Designing a Minibinder for a Bacterial STAS/SEC14 Domain Protein

A tryptophan, the largest of the amino acids, sits on a loop of this bacterial STAS/SEC14 domain-containing protein, in a region that mixes hydrophobic and charged side chains. Here a 70-residue minibinder is edited against that target. Every structure and binding effect described is predicted by computer, not measured.

Target: MERVYFTEYKGKKLLYIDMSKCSAEEMFAVIANAREIIRNQPEASVFSLTDVTDAWFDPEVIDAMKEFVAGDKPYVVAAAVVGVTGRVMKLFGRRLVLFDTIEQAKEWLADR

Starting binder: NEDEEFTVDEARSLLFSLLVEELSKRSKKSNKEIIEFAIGNAADSFDDKDEDKKYTKKEIKEKKEEILSQ

Each mutant is built on, and compared with, the parent sequence, meaning the best design so far. Edits always refer to the binder.

The starting binder has no reliably modelled position on the target, so it has no contacts to speak of. What happens with S13D and V20K in its first helix and I39F in its second?

Result: The mutant scores below the parent sequence. Its placement is still uncertain, so contacts offer no explanation.

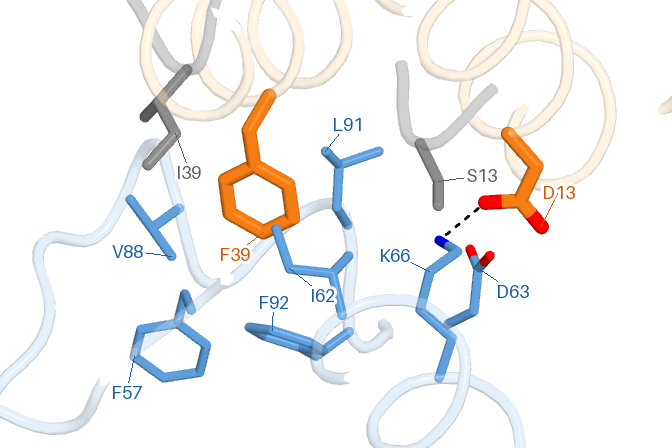
S13D and I39F near target Ile62, Lys66 and Leu91, with old side chains gray, new ones orange and target residues blue. Dashes in these pictures mark polar contacts in a single prediction; the text follows the consensus of the predictions, so the two can differ.

What about I39Y and G40W, which put aromatic rings on neighboring positions of the second helix?

Result: Predicted affinity is lower. Again no dependable binding mode emerges.

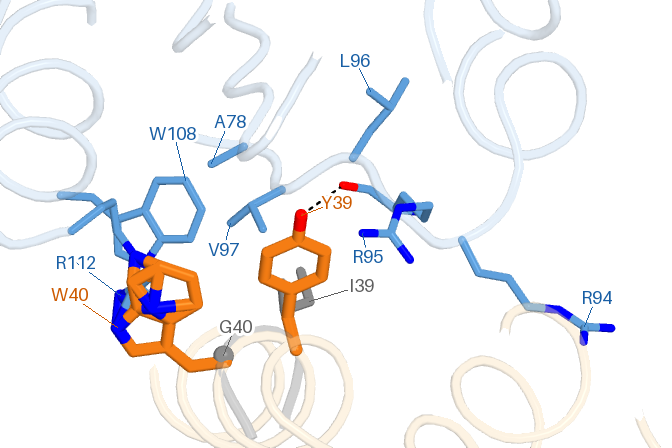
I39Y and G40W near target Arg94, Leu96 and Trp108, with the old binder laid onto the new pose.

How do S17A and V20Y, about a turn apart on the first helix, affect this unplaced binder?

Result: The pair is predicted to be beneficial and is carried forward. The binder now docks, with Ala17 against target Pro59 and Tyr20 against target Asp58 and Pro59. Alanine favors helices and aromatic rings stack well on proline, so either edit may contribute.

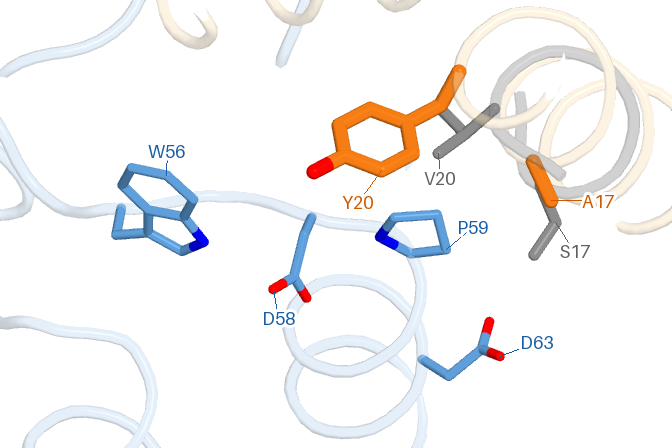
S17A and V20Y beside target Trp56, Asp58 and Pro59.

Binder Glu2 and Thr7 lie in a loop and Lys57 in the third helix, none in steady contact with the target. What do E2L, T7E and K57L do?

Result: This mutant scores far above the parent sequence and replaces it. The new residues make no lasting contact either. However, binder Asp9 trades a backbone hydrogen bond to target Lys66 for a salt bridge and settles against target Phe92 and Gly93, while binder Tyr20 leaves target Asp58. The effect is presumably indirect, through the binder's fold or seating.

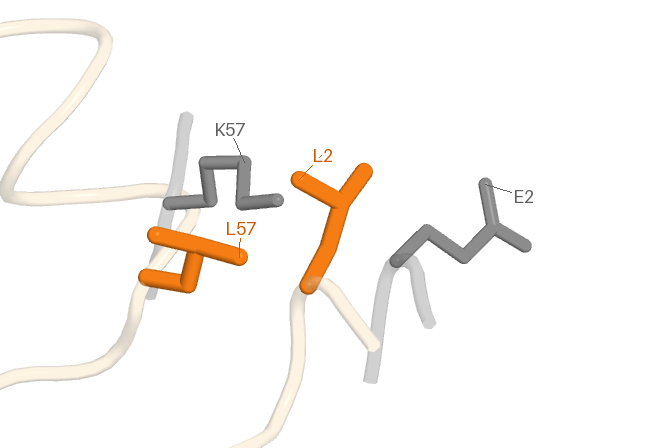
E2L and K57L, with no target residue near enough to draw.

Binder Lys25 stays clear of the target, while Asn31 rests on target Trp56. What follows from K25E and N31S?

Result: The mutant is predicted to bind better and becomes the parent sequence. Ser31 still meets Trp56 and Glu25 stays off the interface, so the contacts do not explain the gain.

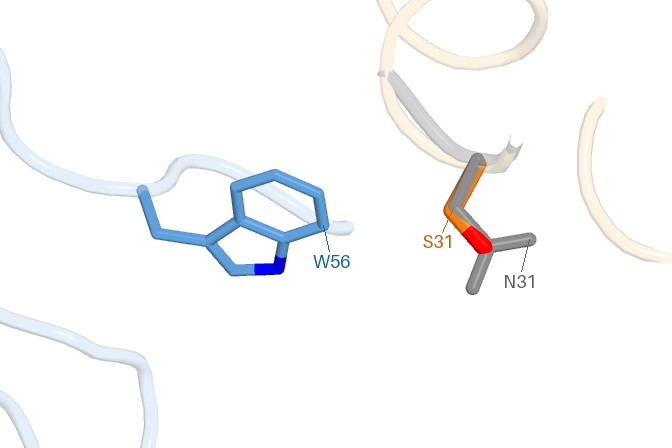
N31S next to target Trp56.

Binder Phe16 nestles among target Asp58, Pro59, Ile62 and Leu91, and binder Lys32 lies along target Trp56. How do F16H and K32A fare?

Result: Predicted affinity is much lower. Both positions keep their partners, and binder Ser13 gains hydrogen bonds to target Lys66 and the Leu91 backbone. Polar histidine may suit this greasy pocket poorly, though shortening Lys32 could also matter.

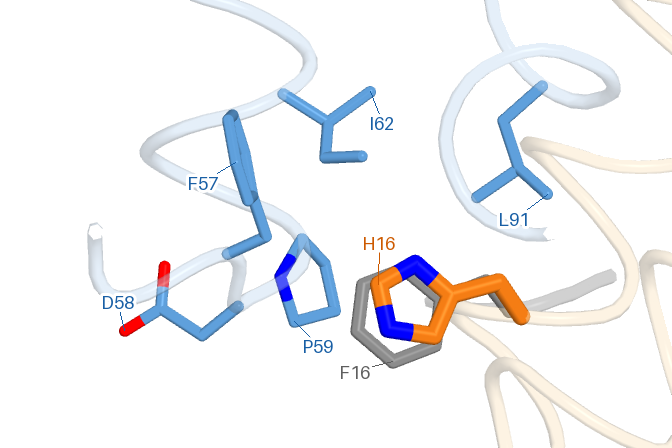
F16H among target Phe57, Pro59, Ile62 and Leu91.

Binder Glu10 forms a salt bridge with target Lys66, and Ala17 touches target Pro59. What is the effect of E10S with A17M?

Result: The pair is predicted to be neutral, and the parent sequence stays. Ser10 only grazes Lys66, while Met17 holds on to Pro59. Either that bridge is dispensable or methionine offsets its loss.

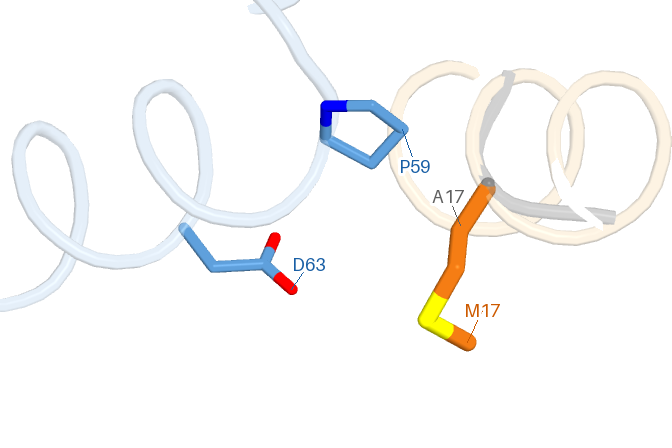
A17M near target Pro59 and Asp63.

Binder Tyr20 covers target Pro59, and Ser31 meets target Trp56. What comes of Y20K and S31G?

Result: The mutant is predicted to bind worse. Lys20 still reaches Pro59, but Gly31 hardly brushes Trp56, and binder Ile35 loses target Phe57. Lysine lacks a flat face for the proline, and glycine may loosen the helix.

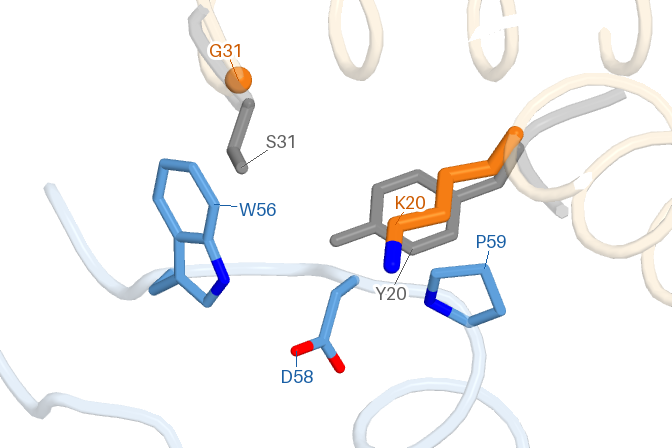
Y20K and S31G beside target Trp56, Asp58 and Pro59.

Binder Phe16 fills its pocket, Gly40 has a backbone hydrogen bond to target Arg87, and Glu51 pairs with target Arg94. Where do F16Y, G40W and E51Q lead?

Result: Together they are predicted to be strongly deleterious. Tyr16 adds a hydrogen bond to the backbone of target Phe57, but Trp40 leans on Arg87 without the old bond, Gln51 loses the salt bridge, and binder Ile39 leaves target Leu91. Added bulk may pry the second helix away.

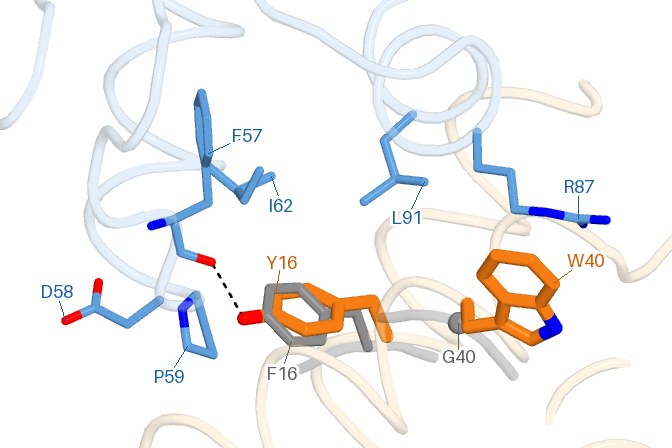
F16Y and G40W with target Phe57, Ile62, Arg87 and Leu91.

What if F16I, K32A and E51W alter the binder's contacts with the pocket, target Trp56 and target Arg94, respectively?

Result: The mutant scores far below the parent sequence and can no longer be placed reliably. Branched isoleucine may fill the pocket badly, but the other edits remove a long side chain and a salt bridge, so the cause is unresolved.

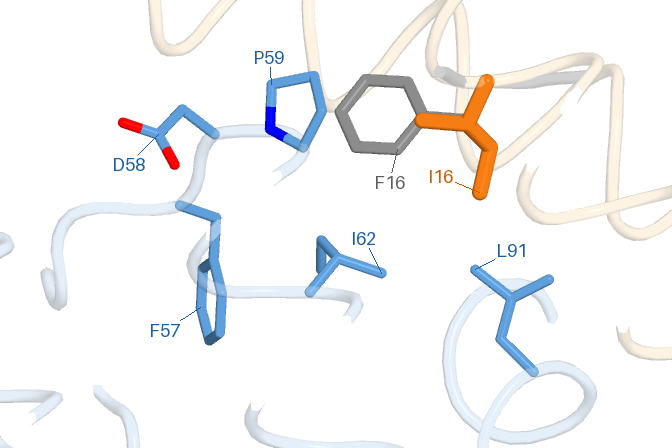
F16I facing target Pro59, Ile62 and Leu91.

Binder Asp44 forms a salt bridge with target Arg87, while Tyr20 and Lys32 touch target Pro59 and Trp56. How does the binder respond to Y20H, K32Y and D44L?

Result: Predicted affinity falls sharply, and the docking becomes uncertain. Leucine cannot balance arginine's charge, which is one possible cause.

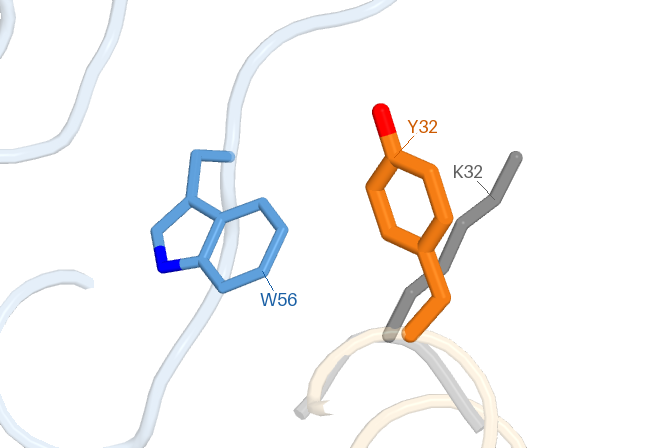
K32Y beside target Trp56, with the mutant laid onto the earlier pose.

Binder Arg12 lies against target Lys90 and Leu91 and hydrogen-bonds to the Lys90 backbone, despite the nearby like charge. What happens when R12F accompanies Y20R, above target Pro59?

Result: The mutant is predicted to bind far worse, with no trustworthy placement. Phenylalanine cannot supply that hydrogen bond, and position 20 loses its ring; either could be responsible.

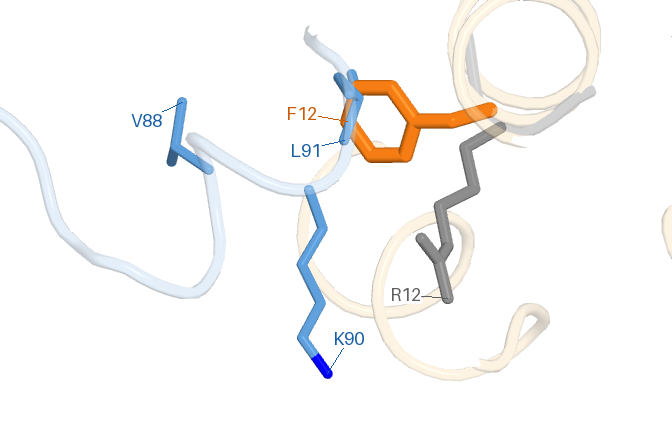
R12F near target Val88, Lys90 and Leu91, with the mutant laid onto the earlier pose.

Binder Asp9 pairs with target Lys66 beside Phe92 and Gly93, and Phe16 occupies the pocket. What do D9W and F16M bring?

Result: They are predicted to be highly deleterious. The binder shifts, Trp9 keeps Phe92 and Gly93 but has no salt bridge, and both Met16 and binder Arg12 lose target Leu91. A flexible chain may brace the pocket less well than a ring.

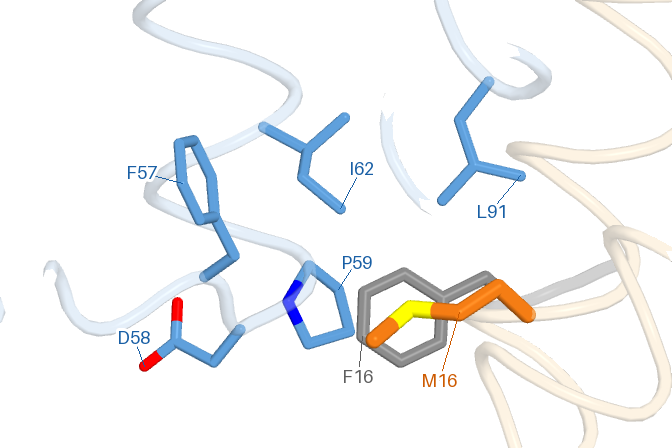
F16M among target Asp58, Pro59, Ile62 and Leu91.

Binder Ala17 meets target Pro59, and Ile39 sits against target Val88 and Leu91. How do the polar substitutions A17S and I39N turn out?

Result: Predicted affinity is far lower, and the binding mode is no longer well defined. Polar groups probably pay to shed water against these hydrophobic partners and gain little back.

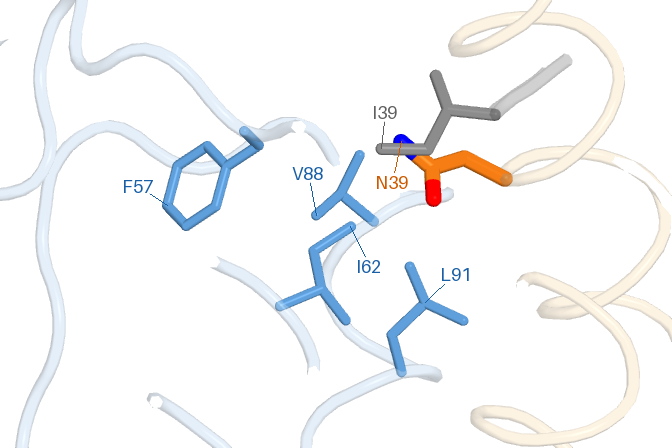
I39N facing target Phe57, Val88 and Leu91.

Binder Ile35 spans target Trp56, Phe57 and Asp58, while Tyr20 touches target Pro59 and Glu51 pairs with target Arg94. What about the larger rings of Y20W, I35Y and E51W?

Result: The mutant scores below the parent sequence. Trp20 spreads over Trp56, Asp58 and Pro59, but Tyr35 retains only Phe57, Trp51 drifts from the target, and binder Ile39 loses target Val88. These losses seem to outweigh the broader coverage.

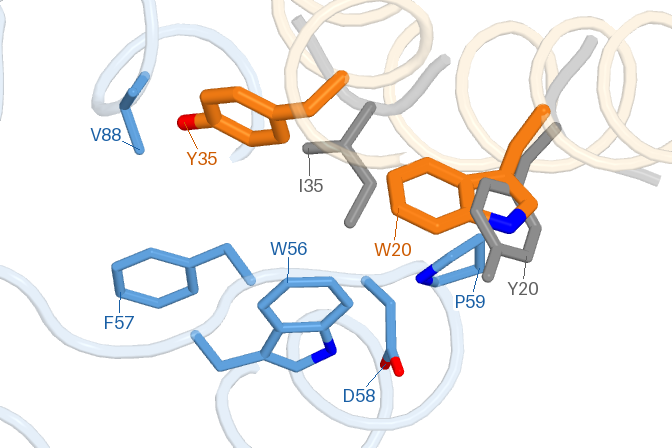
Y20W and I35Y near target Trp56, Phe57 and Pro59.

Binder Glu10 and Ser13 both contact target Lys66. What results from E10H and S13Q, together with Y20W over target Pro59?

Result: The combination is predicted to bind much worse. His10 disengages, Gln13 adds a hydrogen bond to the target Leu91 backbone, and Trp20 again reaches target Trp56. Binder Asp9, Arg12 and Ser31 lose target Phe92, Leu91 and Trp56, respectively, suggesting that the larger side chains disturb their neighbors' fit.

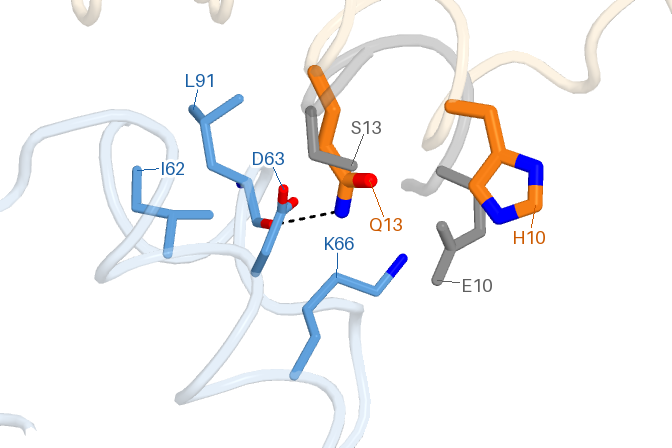
E10H and S13Q near target Asp63, Lys66 and Leu91.

Binder Arg12 grips target Lys90 and Leu91, and Ile35 lines the target's Trp56 loop. How do the conservative edits R12K and I35V compare?

Result: Predicted affinity drops steeply. Lys12 loses the backbone hydrogen bond and Leu91, and Val35 reaches only Trp56. Both replacements are shorter, so reach probably matters.

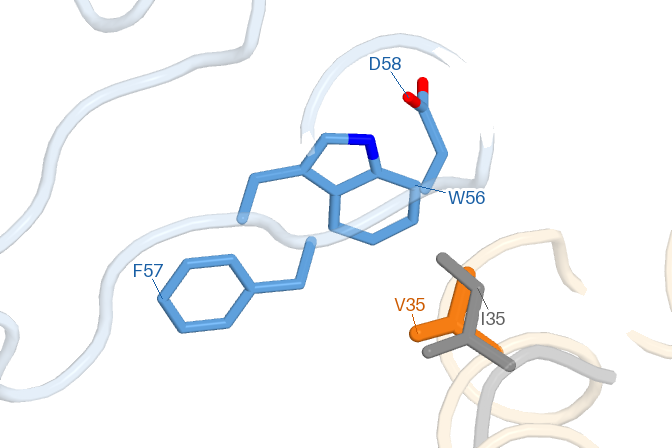
I35V beside target Trp56, Phe57 and Asp58.

What happens when R12M and D44N remove the binder's charges beside target Lys90 and Arg87?

Result: The mutant scores far below the parent sequence. Met12 touches Lys90 without the hydrogen bond, Asn44 swaps a salt bridge for a hydrogen bond to Arg87, and binder Asp9 loses its bridge to target Lys66. Relieving the repulsion at Lys90 apparently does not repay these losses.

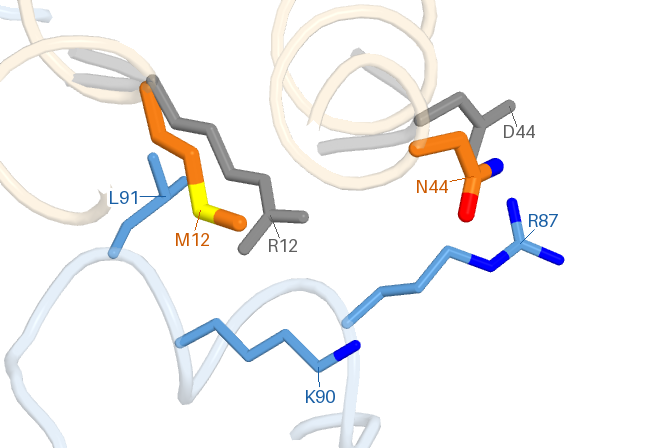
R12M and D44N near target Arg87, Lys90 and Leu91.

Binder Phe6 has no regular partner, Tyr20 covers target Pro59, and Ile35 lines the Trp56 loop. What is the outcome of F6Y, Y20K and I35A?

Result: The edits are predicted to be strongly deleterious. Tyr6 stays uninvolved and Lys20 keeps Pro59, but Ala35 retains only Trp56, which binder Ser31 loses. As with valine, a smaller residue at 35 likely leaves the loop poorly supported.

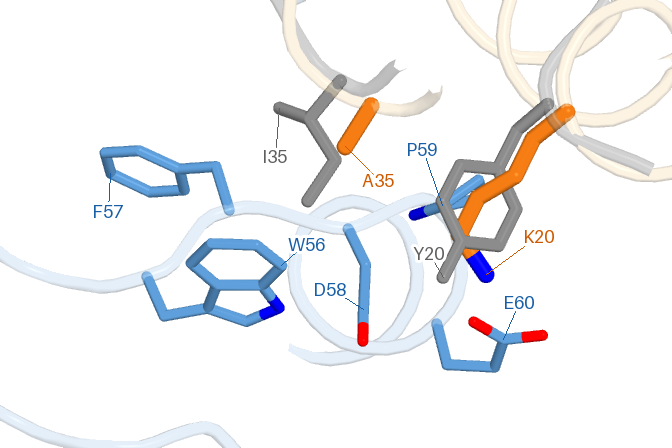
Y20K and I35A near target Trp56, Phe57 and Pro59.

The best design overall carries E2L, T7E, S17A, V20Y, K25E, N31S and K57L. It is predicted to bind far better than the starting binder, with a confidently modelled interface.

Final binder: NLDEEFEVDEARSLLFALLYEELSERSKKSSKEIIEFAIGNAADSFDDKDEDKKYTLKEIKEKKEEILSQ

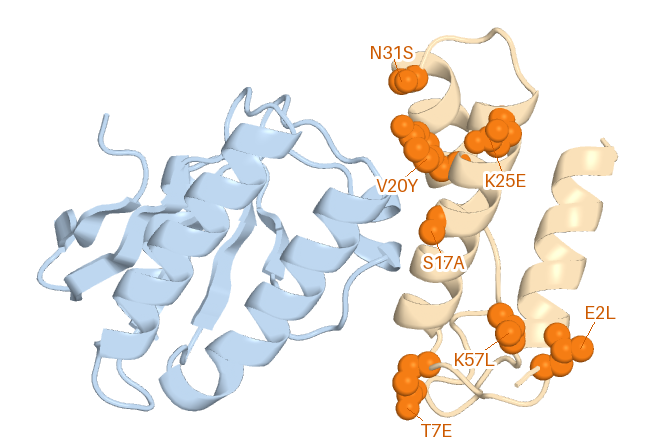
The final complex, with the target pale blue, the binder pale orange and side chains changed from the start as orange spheres.

What does this target want? Edits always came in groups, so individual preferences are inferences. The predictions favor a hydrophobic center on the binder's first two helices: Phe16 among target Pro59, Ile62 and Leu91, Ile35 along target Trp56 to Asp58, and Ile39 against target Val88 and Leu91. Target Pro59 is served by Tyr20 and a nonpolar residue at 17, either alanine or possibly methionine, while binder Ser31 and Lys32 flank target Trp56.

Around that center, the predictions favor acidic binder residues facing the target's positive charges: Asp9 at Lys66, Asp44 at Arg87 and Glu51 at Arg94. Binder Asp48 also pairs with target Lys90, though it goes untested, and Glu10 seems more negotiable. Binder Arg12 appears worth keeping for its reach and its bond to the Lys90 backbone. The changes to avoid are replacing Phe16 or Tyr20, resizing Ile35, making position 39 polar, crowding Gly40 and giving up the key salt bridges for bulk.